A stretch of exposed backbone asks for hydrogen-bond partners, hydrophobic side chains ask to be covered, and arginines are costly to take out of water. This site on a VapC family toxin, from a type II toxin-antitoxin system, posed all these problems together: a strand rich in leucine and isoleucine lay beside a helix that mixed hydrophobic residues with histidines and arginines. All the structures and effects described here were predicted, and none came from measurement.

The target sequence was: MAKQGILLARTLVLDCEGLSKAALNDRIMQLHLMHAARRSTNVVVSAVTLTELLRGGPRDAAIHRVVKRMNVKDLTPELARHAGELLGTQGFTAEASIDAMVAATALAEPRPVVILTSDPKDLRALTEGAPGVSVTSI

The starting design, an 89-residue minibinder, was: MEIDDKELEKVAKEILKKHLPNVKDLLGKKENGVYVFDVRNGDVEFVFIIQSDLNVVVYFADEDDPDVEEVFEILKEAYKELIKELKKR

This is the structural model for those sequences.
């Protein structure tokens, strides 16, 4: 059960599921992206999320279309190191490496940050205790 | 928690108007289980999105507006009252 809260989104971070929904024109995701684009909200995707979705085929076109309006963040050695620390601190194994990379990216962005995902459990754990960083289900 | 869409819109609109000091425009619309309120309070514009799980996400038109922090504090108070009111029903 997702926790109830009111969240301010100066930065909106999408994980793999969020970006996939954007590319598929999911109506709720599309509504968030439309309002973010009309306002001063920065929409961020980690470069690692592109690895999860892009395959070099014709279906990539939809992903490229939506990513044009987003800020794709490099996974620097510093962010990678931080992601590993998040895994260790929260007791995750390497299976959560991608989620940890998304979490590290979100933690480095101007706050308040909202992460939009279809599965908020792990990202909430990985960002636990960070002021101004929230995860909500989409 | 399940609530009638028209009742949710009415309750949320009433609570937002109660807390916000200078509402110029307030337009609510339900779309696929998400309720969107476009609001202009004085010169501060924002959208207040109530998701199906009752989480709210707010986007301000100009996050650098000096009034944004004050308005968001008001919205936190309004949100608390909204959740309290919805649990009574």
């Amino acid at each position: 059960m997702a926790k109830q809260g009111i969240l301010l989104a100066r930065t909106l971070v999408l994980d793999c599921e969020g970006l996939s929904k954007a590319a598929l024109n999911d109506r709720i995701m599309q509504l968030h992206l439309m309002h973010a684009a009309r306002r001063s909200t920065n929409v961020v995707v980690s470069a690692v999320t592109l690895t999860e979705l892009l395959r070099g085929g014709p279906r990539d076109a939809a992903i490229h279309r939506v990513v044009k309006r987003m800020n794709v963040k490099d996974l620097t050695p510093e962010l990678a190191r931080h992601a590993g620390e998040l895994l260790g601190t929260q007791g995750f194994t390497a299976e959560a490496s991608i989620d940890a990379m998304v979490a590290a990216t979100a933690l480095a962005e101007p706050r308040p940050v909202v992460i939009l995902t279809s599965d908020p459990k792990d990202l909430r754990a990985l960002t636990e205790g960070a002021p101004g960083v929230s995860v909500t289900s989409i | 928690m399940e609530i009638d869409d028209k009742e949710l819109e009415k309750v949320a609109k009433e609570i937002l108007k109660k807390h916000l000091p200078n509402v110029k425009d307030l337009l609510g619309k339900k779309e696929n289980g998400v309720y969107v309120f476009d609001v202009r309070n004085g010169d501060v514009e924002f959208v207040f999105i109530i998701q199906s799980d009752l989480n709210v996400v707010v986007y301000f038109a100009d996050e650098d507006d000096p009034d944004v922090e004050e308005v968001f504090e008001i919205l936190k108070e309004a949100y608390k009252e909204l959740i309290k009111e919805l649990k009574k029903r």

The binder's fourth strand paired with the target strand running from G5 to A9. Its sheet lay against the target helix carrying L31, H32, H35 and R39, while its second helix covered target I6. This design served as the current lead when the trials began.

Trial 1 made the replacement Y59S, and the result was a large predicted loss. On the fourth strand, the tyrosine had rested against target A9, L12, H35, A36, R39 and T41 and hydrogen-bonded to target H32. With serine, no reliable binding pose emerged. Serine keeps a hydroxyl, but it was probably too short to bridge the target's strand and helix as the ring had.

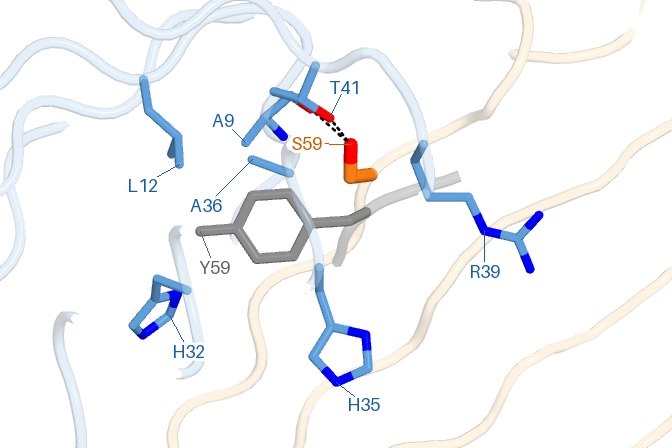
Y59S is shown among target A9, L12, H32, H35 and R39, with the old side chain gray, the new one orange and target residues blue. Dashes in these pictures mark polar contacts in a single prediction; the text goes by what most predictions agree on, which may be fewer bonds.

Trial 2, N55H/D64N, left predicted binding about the same. On the fourth strand, N55 had hydrogen-bonded to the backbone of target K3 and G5; histidine instead leaned on G5 and bonded to target T136. Loop residue N64 turned a glancing contact with target R10 into a hydrogen bond, while binder Y79 lost its bond to the target G5 backbone. These exchanges may have cancelled out, and neither replacement was kept.

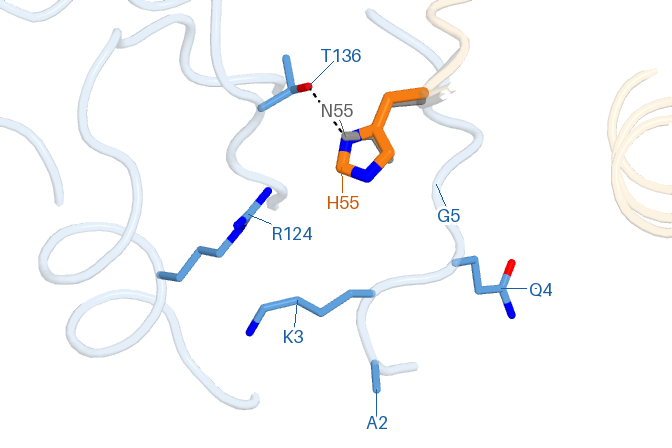
N55H is shown near target K3, Q4, G5 and T136.

In trial 3, E31P/V56I/A61F was predicted to diminish binding sharply. Binder E31 had touched target L31, V56 had paired with target G5 and L7, and A61 had grazed target R39 and S40. The variant could not be placed with confidence. Proline lacks a backbone NH and may have disturbed the first strand, but added bulk on the fourth could equally have been responsible.

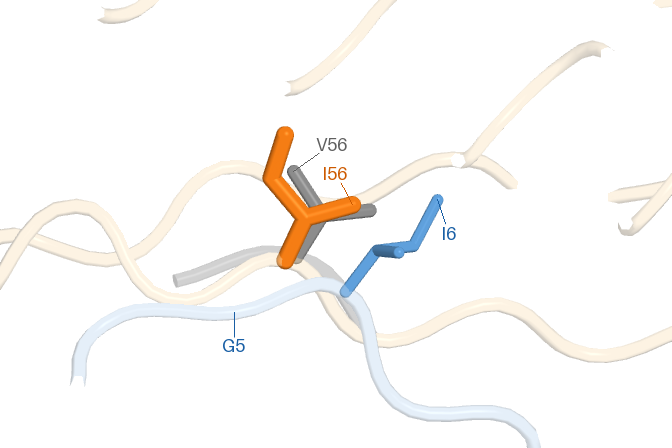
V56I is shown beside target G5 and I6.

Trial 4 introduced V47K, a predicted loss. This third-strand valine had sat against target H35 and R39, whereas lysine only brushed H35. The salt bridge from binder D38 to target R39 also disappeared, as did the contact of binder I49 with target H32. A long, positively charged side chain was plausibly a poor neighbour for the arginine.

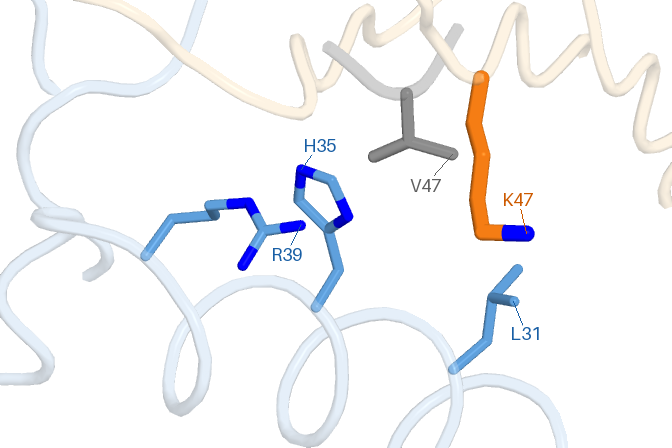
V47K is shown with target L31, H35 and R39.

With L54I in trial 5, predicted binding hardly moved. Leucine on the fourth strand had rested on target Q4; isoleucine only skimmed Q4 and G5, and binder I49 lost touch with target H32. Neither contact seemed critical here, and the current lead stayed as it was.

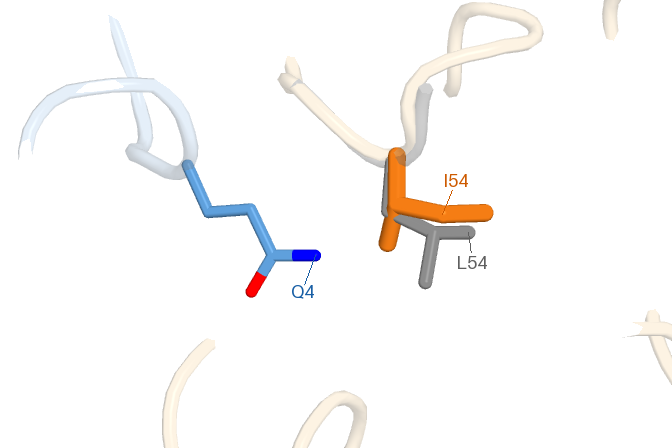
L54I is shown next to target Q4.

Trial 6 combined Q51D/A61F/Y79K and brought a large predicted loss. Third-strand Q51 had hydrogen-bonded to target H32, T136 and the S137 backbone, while Y79 on the second helix had covered target G5 and I6. No dependable complex was obtained. Aspartate has less reach than glutamine, lysine lacks tyrosine's flat ring, and phenylalanine needs far more room than alanine, so any of them could have contributed.

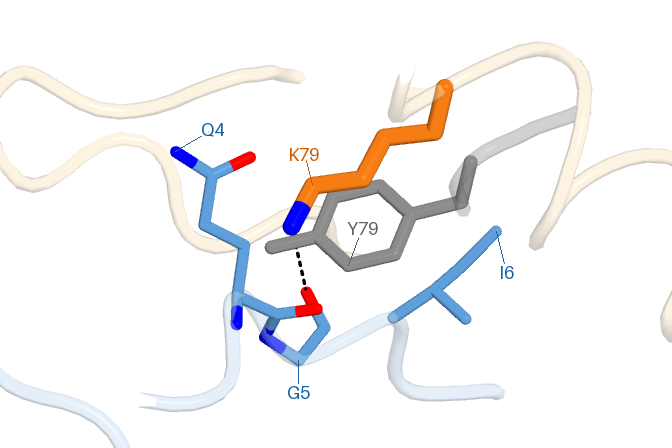
Y79K is shown with target Q4, G5 and I6.

Trial 7, V57I, was predicted to boost binding. This fourth-strand position lay against target H32 both before and after, so no new partner explained the gain. Isoleucine keeps the branched shape that suits a strand and adds a carbon, which may have filled the space beside the histidine more snugly. The variant became the current lead.

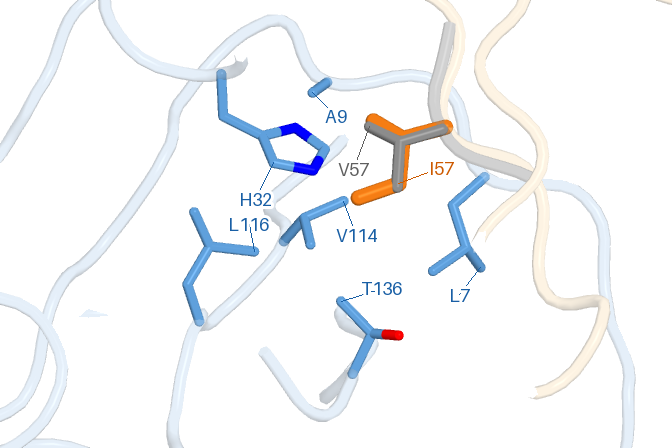
V57I is shown among target L7, A9, H32, V114 and L116.

Trial 8 tested the neighbouring replacement V58Y, with a large predicted loss. Valine had formed backbone hydrogen bonds with target L7 and A9 while its side chain met target I6. The tyrosine variant had no trustworthy pose. Strand pairing holds backbones close together, and the much larger ring probably could not fit without upsetting that arrangement.

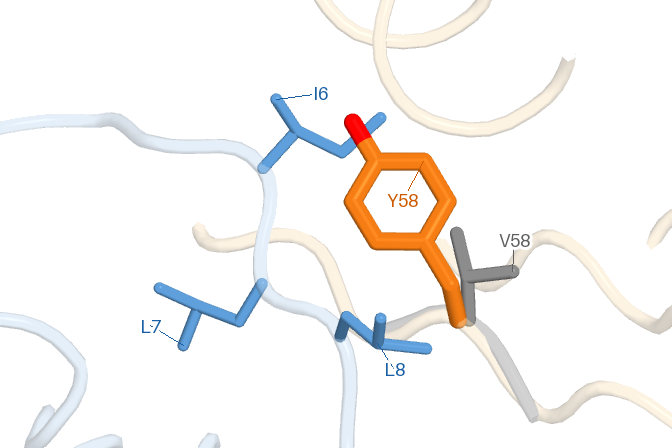
V58Y, laid onto the earlier design's pose, is shown with target I6, L7 and L8.

K76L, in trial 9, was predicted to diminish binding. Lysine and leucine both reached from the second helix to target I6, and the contacts did not explain the difference. Lysine's long hydrocarbon stem can itself cover a nonpolar group, so a more hydrophobic residue is not automatically an improvement.

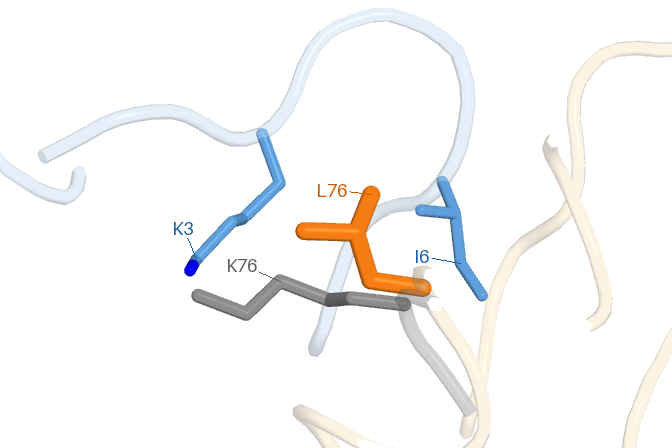
K76L is shown near target K3 and I6.

Trial 10 made S52G/I57L/Y79K, and predicted binding fell steeply. Loop residue S52 had lacked any lasting target contact, but I57 had met target H32 and Y79 had lain along target Q4, G5 and I6. The variant's placement was uncertain. Y79K had now appeared in two large losses, which made it a suspect, although glycine's flexibility or leucine's different branching could also have mattered.

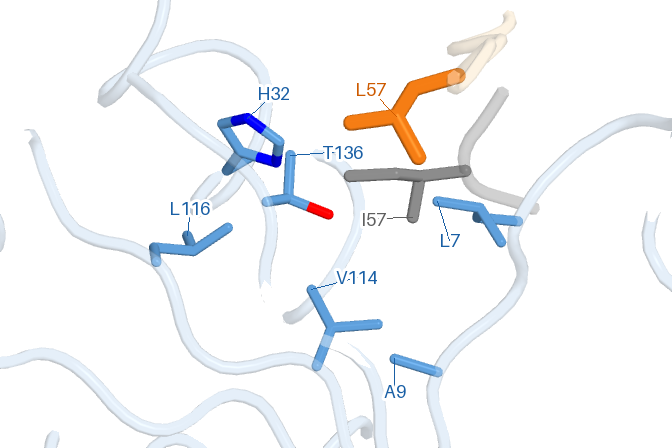
I57L is shown among target L7, A9, H32, V114 and L116.

In trial 11, F48D produced a large predicted loss. The third-strand phenylalanine had touched target I6, and without it no convincing pose was found. Aspartate removed a broad nonpolar surface and put a charge in its place, which may have harmed the binder's own packing as well as the interface.

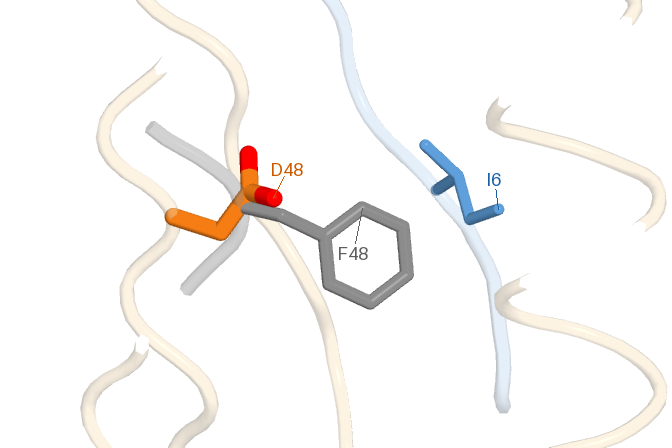
F48D is shown beside target I6.

Trial 12, E31Y/F48W, was predicted to diminish binding. Both positions kept their partners, target L31 and I6 respectively. Elsewhere, however, binder V47 lost contact with target R39 and binder I49 with target L31. The larger rings may have nudged the sheet out of position, though their separate effects were unknown.

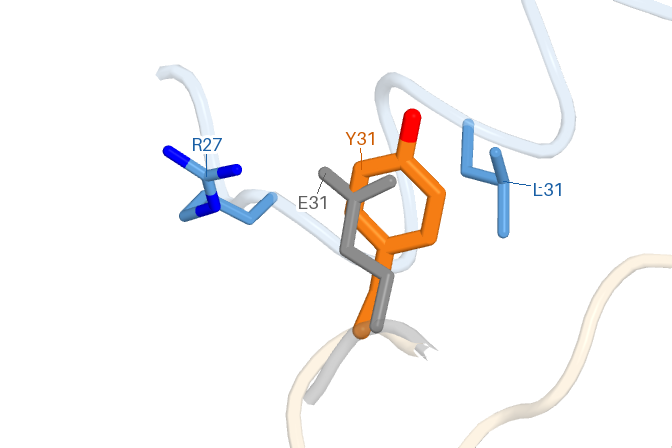
E31Y is shown with target R27 and L31.

Trial 13 paired N32D/N55T for a predicted gain. Binder loop residue N32 had already rested against target R27, and aspartate, similar in shape but negatively charged, added a salt bridge. At binder position 55, threonine traded a hydrogen bond to the target G5 backbone for contact with target L7, while binder Y79 slipped off target Q4. Either the charge pairing or threonine's liking for strands could have helped. Both replacements entered the current lead alongside V57I.

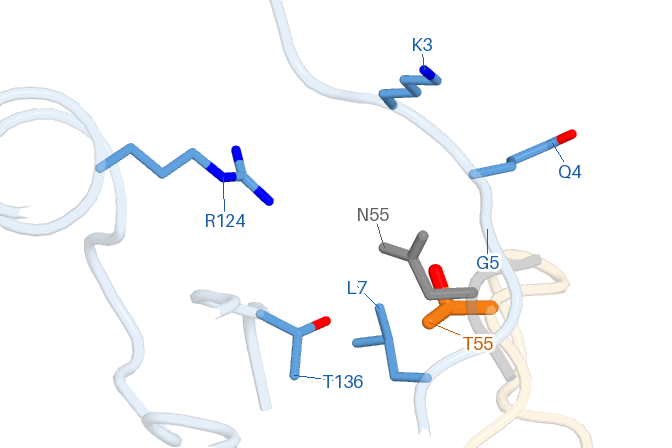
N55T is shown near target K3, G5, L7 and T136.

Trial 14, A61D, made no appreciable difference to predicted binding. At the end of the fourth strand, alanine had scarcely reached target R39, whereas aspartate lay against it and formed a salt bridge. Meanwhile binder Y59 lost contact with target A36 and R39. That lost packing, or the cost of stripping water from the charges, may have offset the bridge. The replacement was not kept.

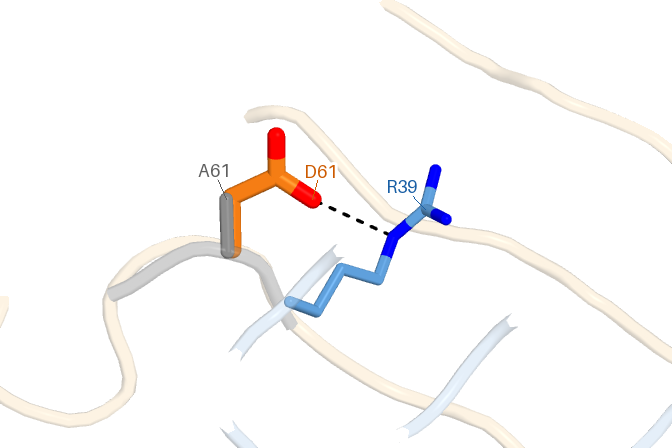
A61D is shown next to target R39.

V47W/I49T, in trial 15, was predicted to diminish binding greatly. Together these third-strand residues had covered target L31, H32, H35 and R39, and the variant gave no credible pose. Tryptophan may have crowded the target helix, or the smaller, more polar threonine may have left it poorly covered; the trial could not distinguish the two.

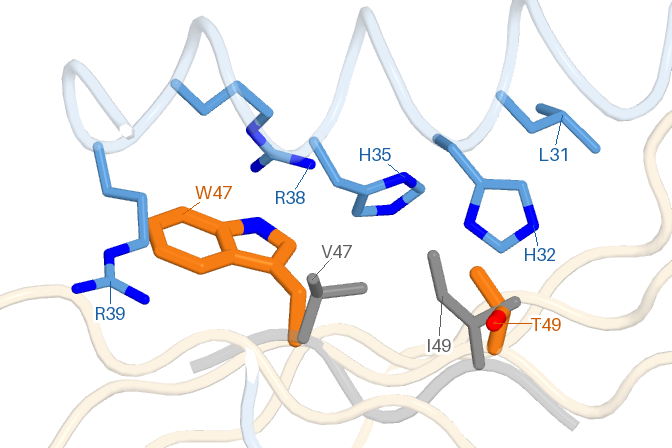
V47W/I49T is shown against target L31, H32, H35, R38 and R39.

Trial 16 introduced E31K/Q51L/I57V and gave a predicted loss. Binder K31 still touched target L31, but leucine could not make glutamine's hydrogen bond to target H32 and hardly reached it. Binder I49 also parted from that histidine, although V57 stayed in contact. Undoing the favourable replacement from trial 7 probably contributed, and the missing hydrogen bond may have added to the cost.

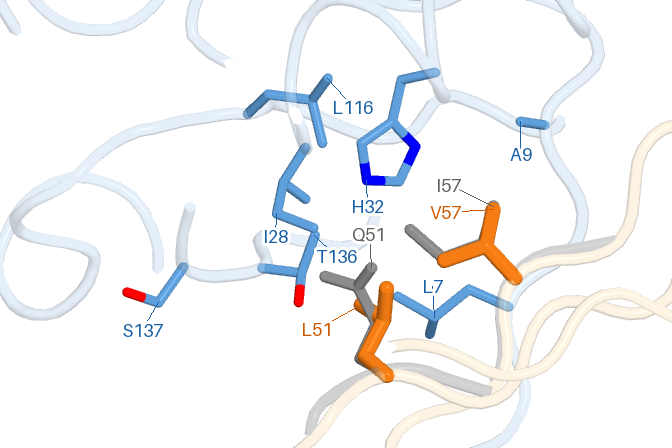
Q51L/I57V is shown with target L7, I28, H32, T136 and S137.

In trial 17, F48S/A61I led to a large predicted loss. Serine gave up what was by then a faint contact with target I6, while isoleucine settled against target R39. Binder Q51 gained a bond to the target S137 backbone, but binder V34, I49 and Y79 lost interactions with target L31, H35 and G5 respectively. Such scattered changes, taken with trial 11, suggested that F48 supported the binder's shape, although A61I could not be cleared.

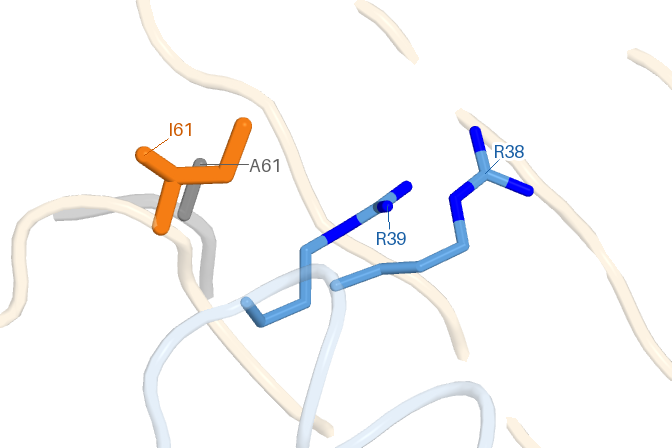
A61I is shown near target R38 and R39.

Trial 18, V47S/D53N/A61S, was predicted to boost binding. Where valine had offered only nonpolar contact, S47 hydrogen-bonded to target H35 and R39 while staying against H35. Binder S61 also bonded to R39, which gained a salt bridge from binder E45 and a hydrogen bond from the binder F46 backbone. Loop position 53 remained at the fringe, near target Q4. Small hydroxyl side chains may have given the arginine both room and polar partners, though no replacement was tested alone. All three joined the current lead.

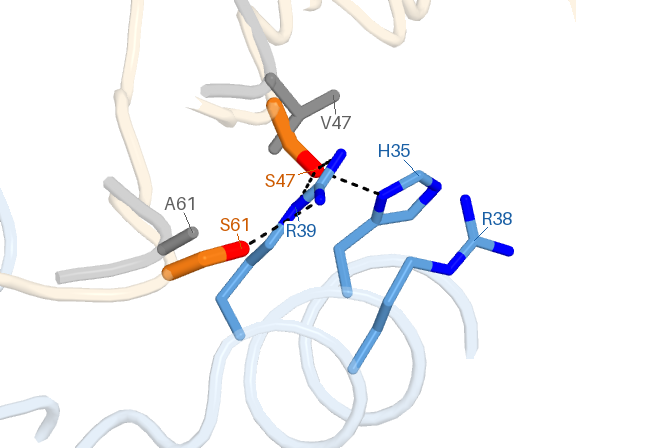
V47S/A61S is shown with target H35, R38 and R39.

Trial 19 made V56S, a large predicted loss. Serine preserved the backbone pairing with target G5 and L7 and still touched target I6. Some contacts appeared elsewhere, including binder I57 with target V114, but binder F46 and Y79 lost their hydrogen bonds to the target, and binder Y59 left target L12. These shifts did not clearly account for so large an effect. Serine's weaker strand preference and smaller nonpolar surface were plausible causes, and valine stayed.

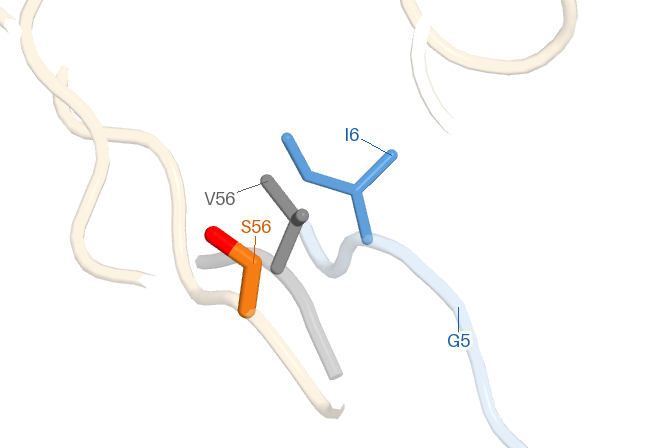
V56S is shown beside target G5 and I6.

The best design overall came from trial 18 and carried N32D/V47S/D53N/N55T/V57I/A61S. It showed a large predicted gain over the start, with a confidently modelled interface.

Its sequence was: MEIDDKELEKVAKEILKKHLPNVKDLLGKKEDGVYVFDVRNGDVEFSFIIQSNLTVIVYFSDEDDPDVEEVFEILKEAYKELIKELKKR

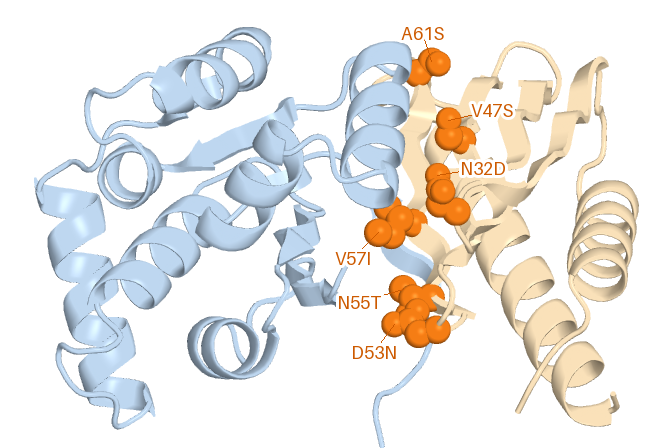
The whole final complex is shown with the target pale blue, the binder pale orange and the side chains that differ from the start as orange spheres.

Against this target, the predictions favoured a binder strand paired with target G5, L7 and A9, with compact valines at binder positions 56 and 58. Between and beside them, they favoured isoleucine at 57 against target H32 and tyrosine at 59 spanning the target's strand and helix. Single replacements supported each of these choices, as well as binder F48 and K76 near target I6. Binder I49, Q51 and Y79 also carried the modelled interface, though they were only altered in combinations.

Around that centre, the predictions favoured short polar partners for the target's arginines: aspartate at binder position 32 for target R27, and serines at 47 and 61 for target R39. These arrived in groups, as did threonine at 55, so their individual worth remained uncertain. The changes to avoid were serine at binder position 56 or 59, a bulky ring at 58, lysine at 47, aspartate at 48 and leucine at 76. Even a new salt bridge brought no predicted gain when it came with lost packing nearby.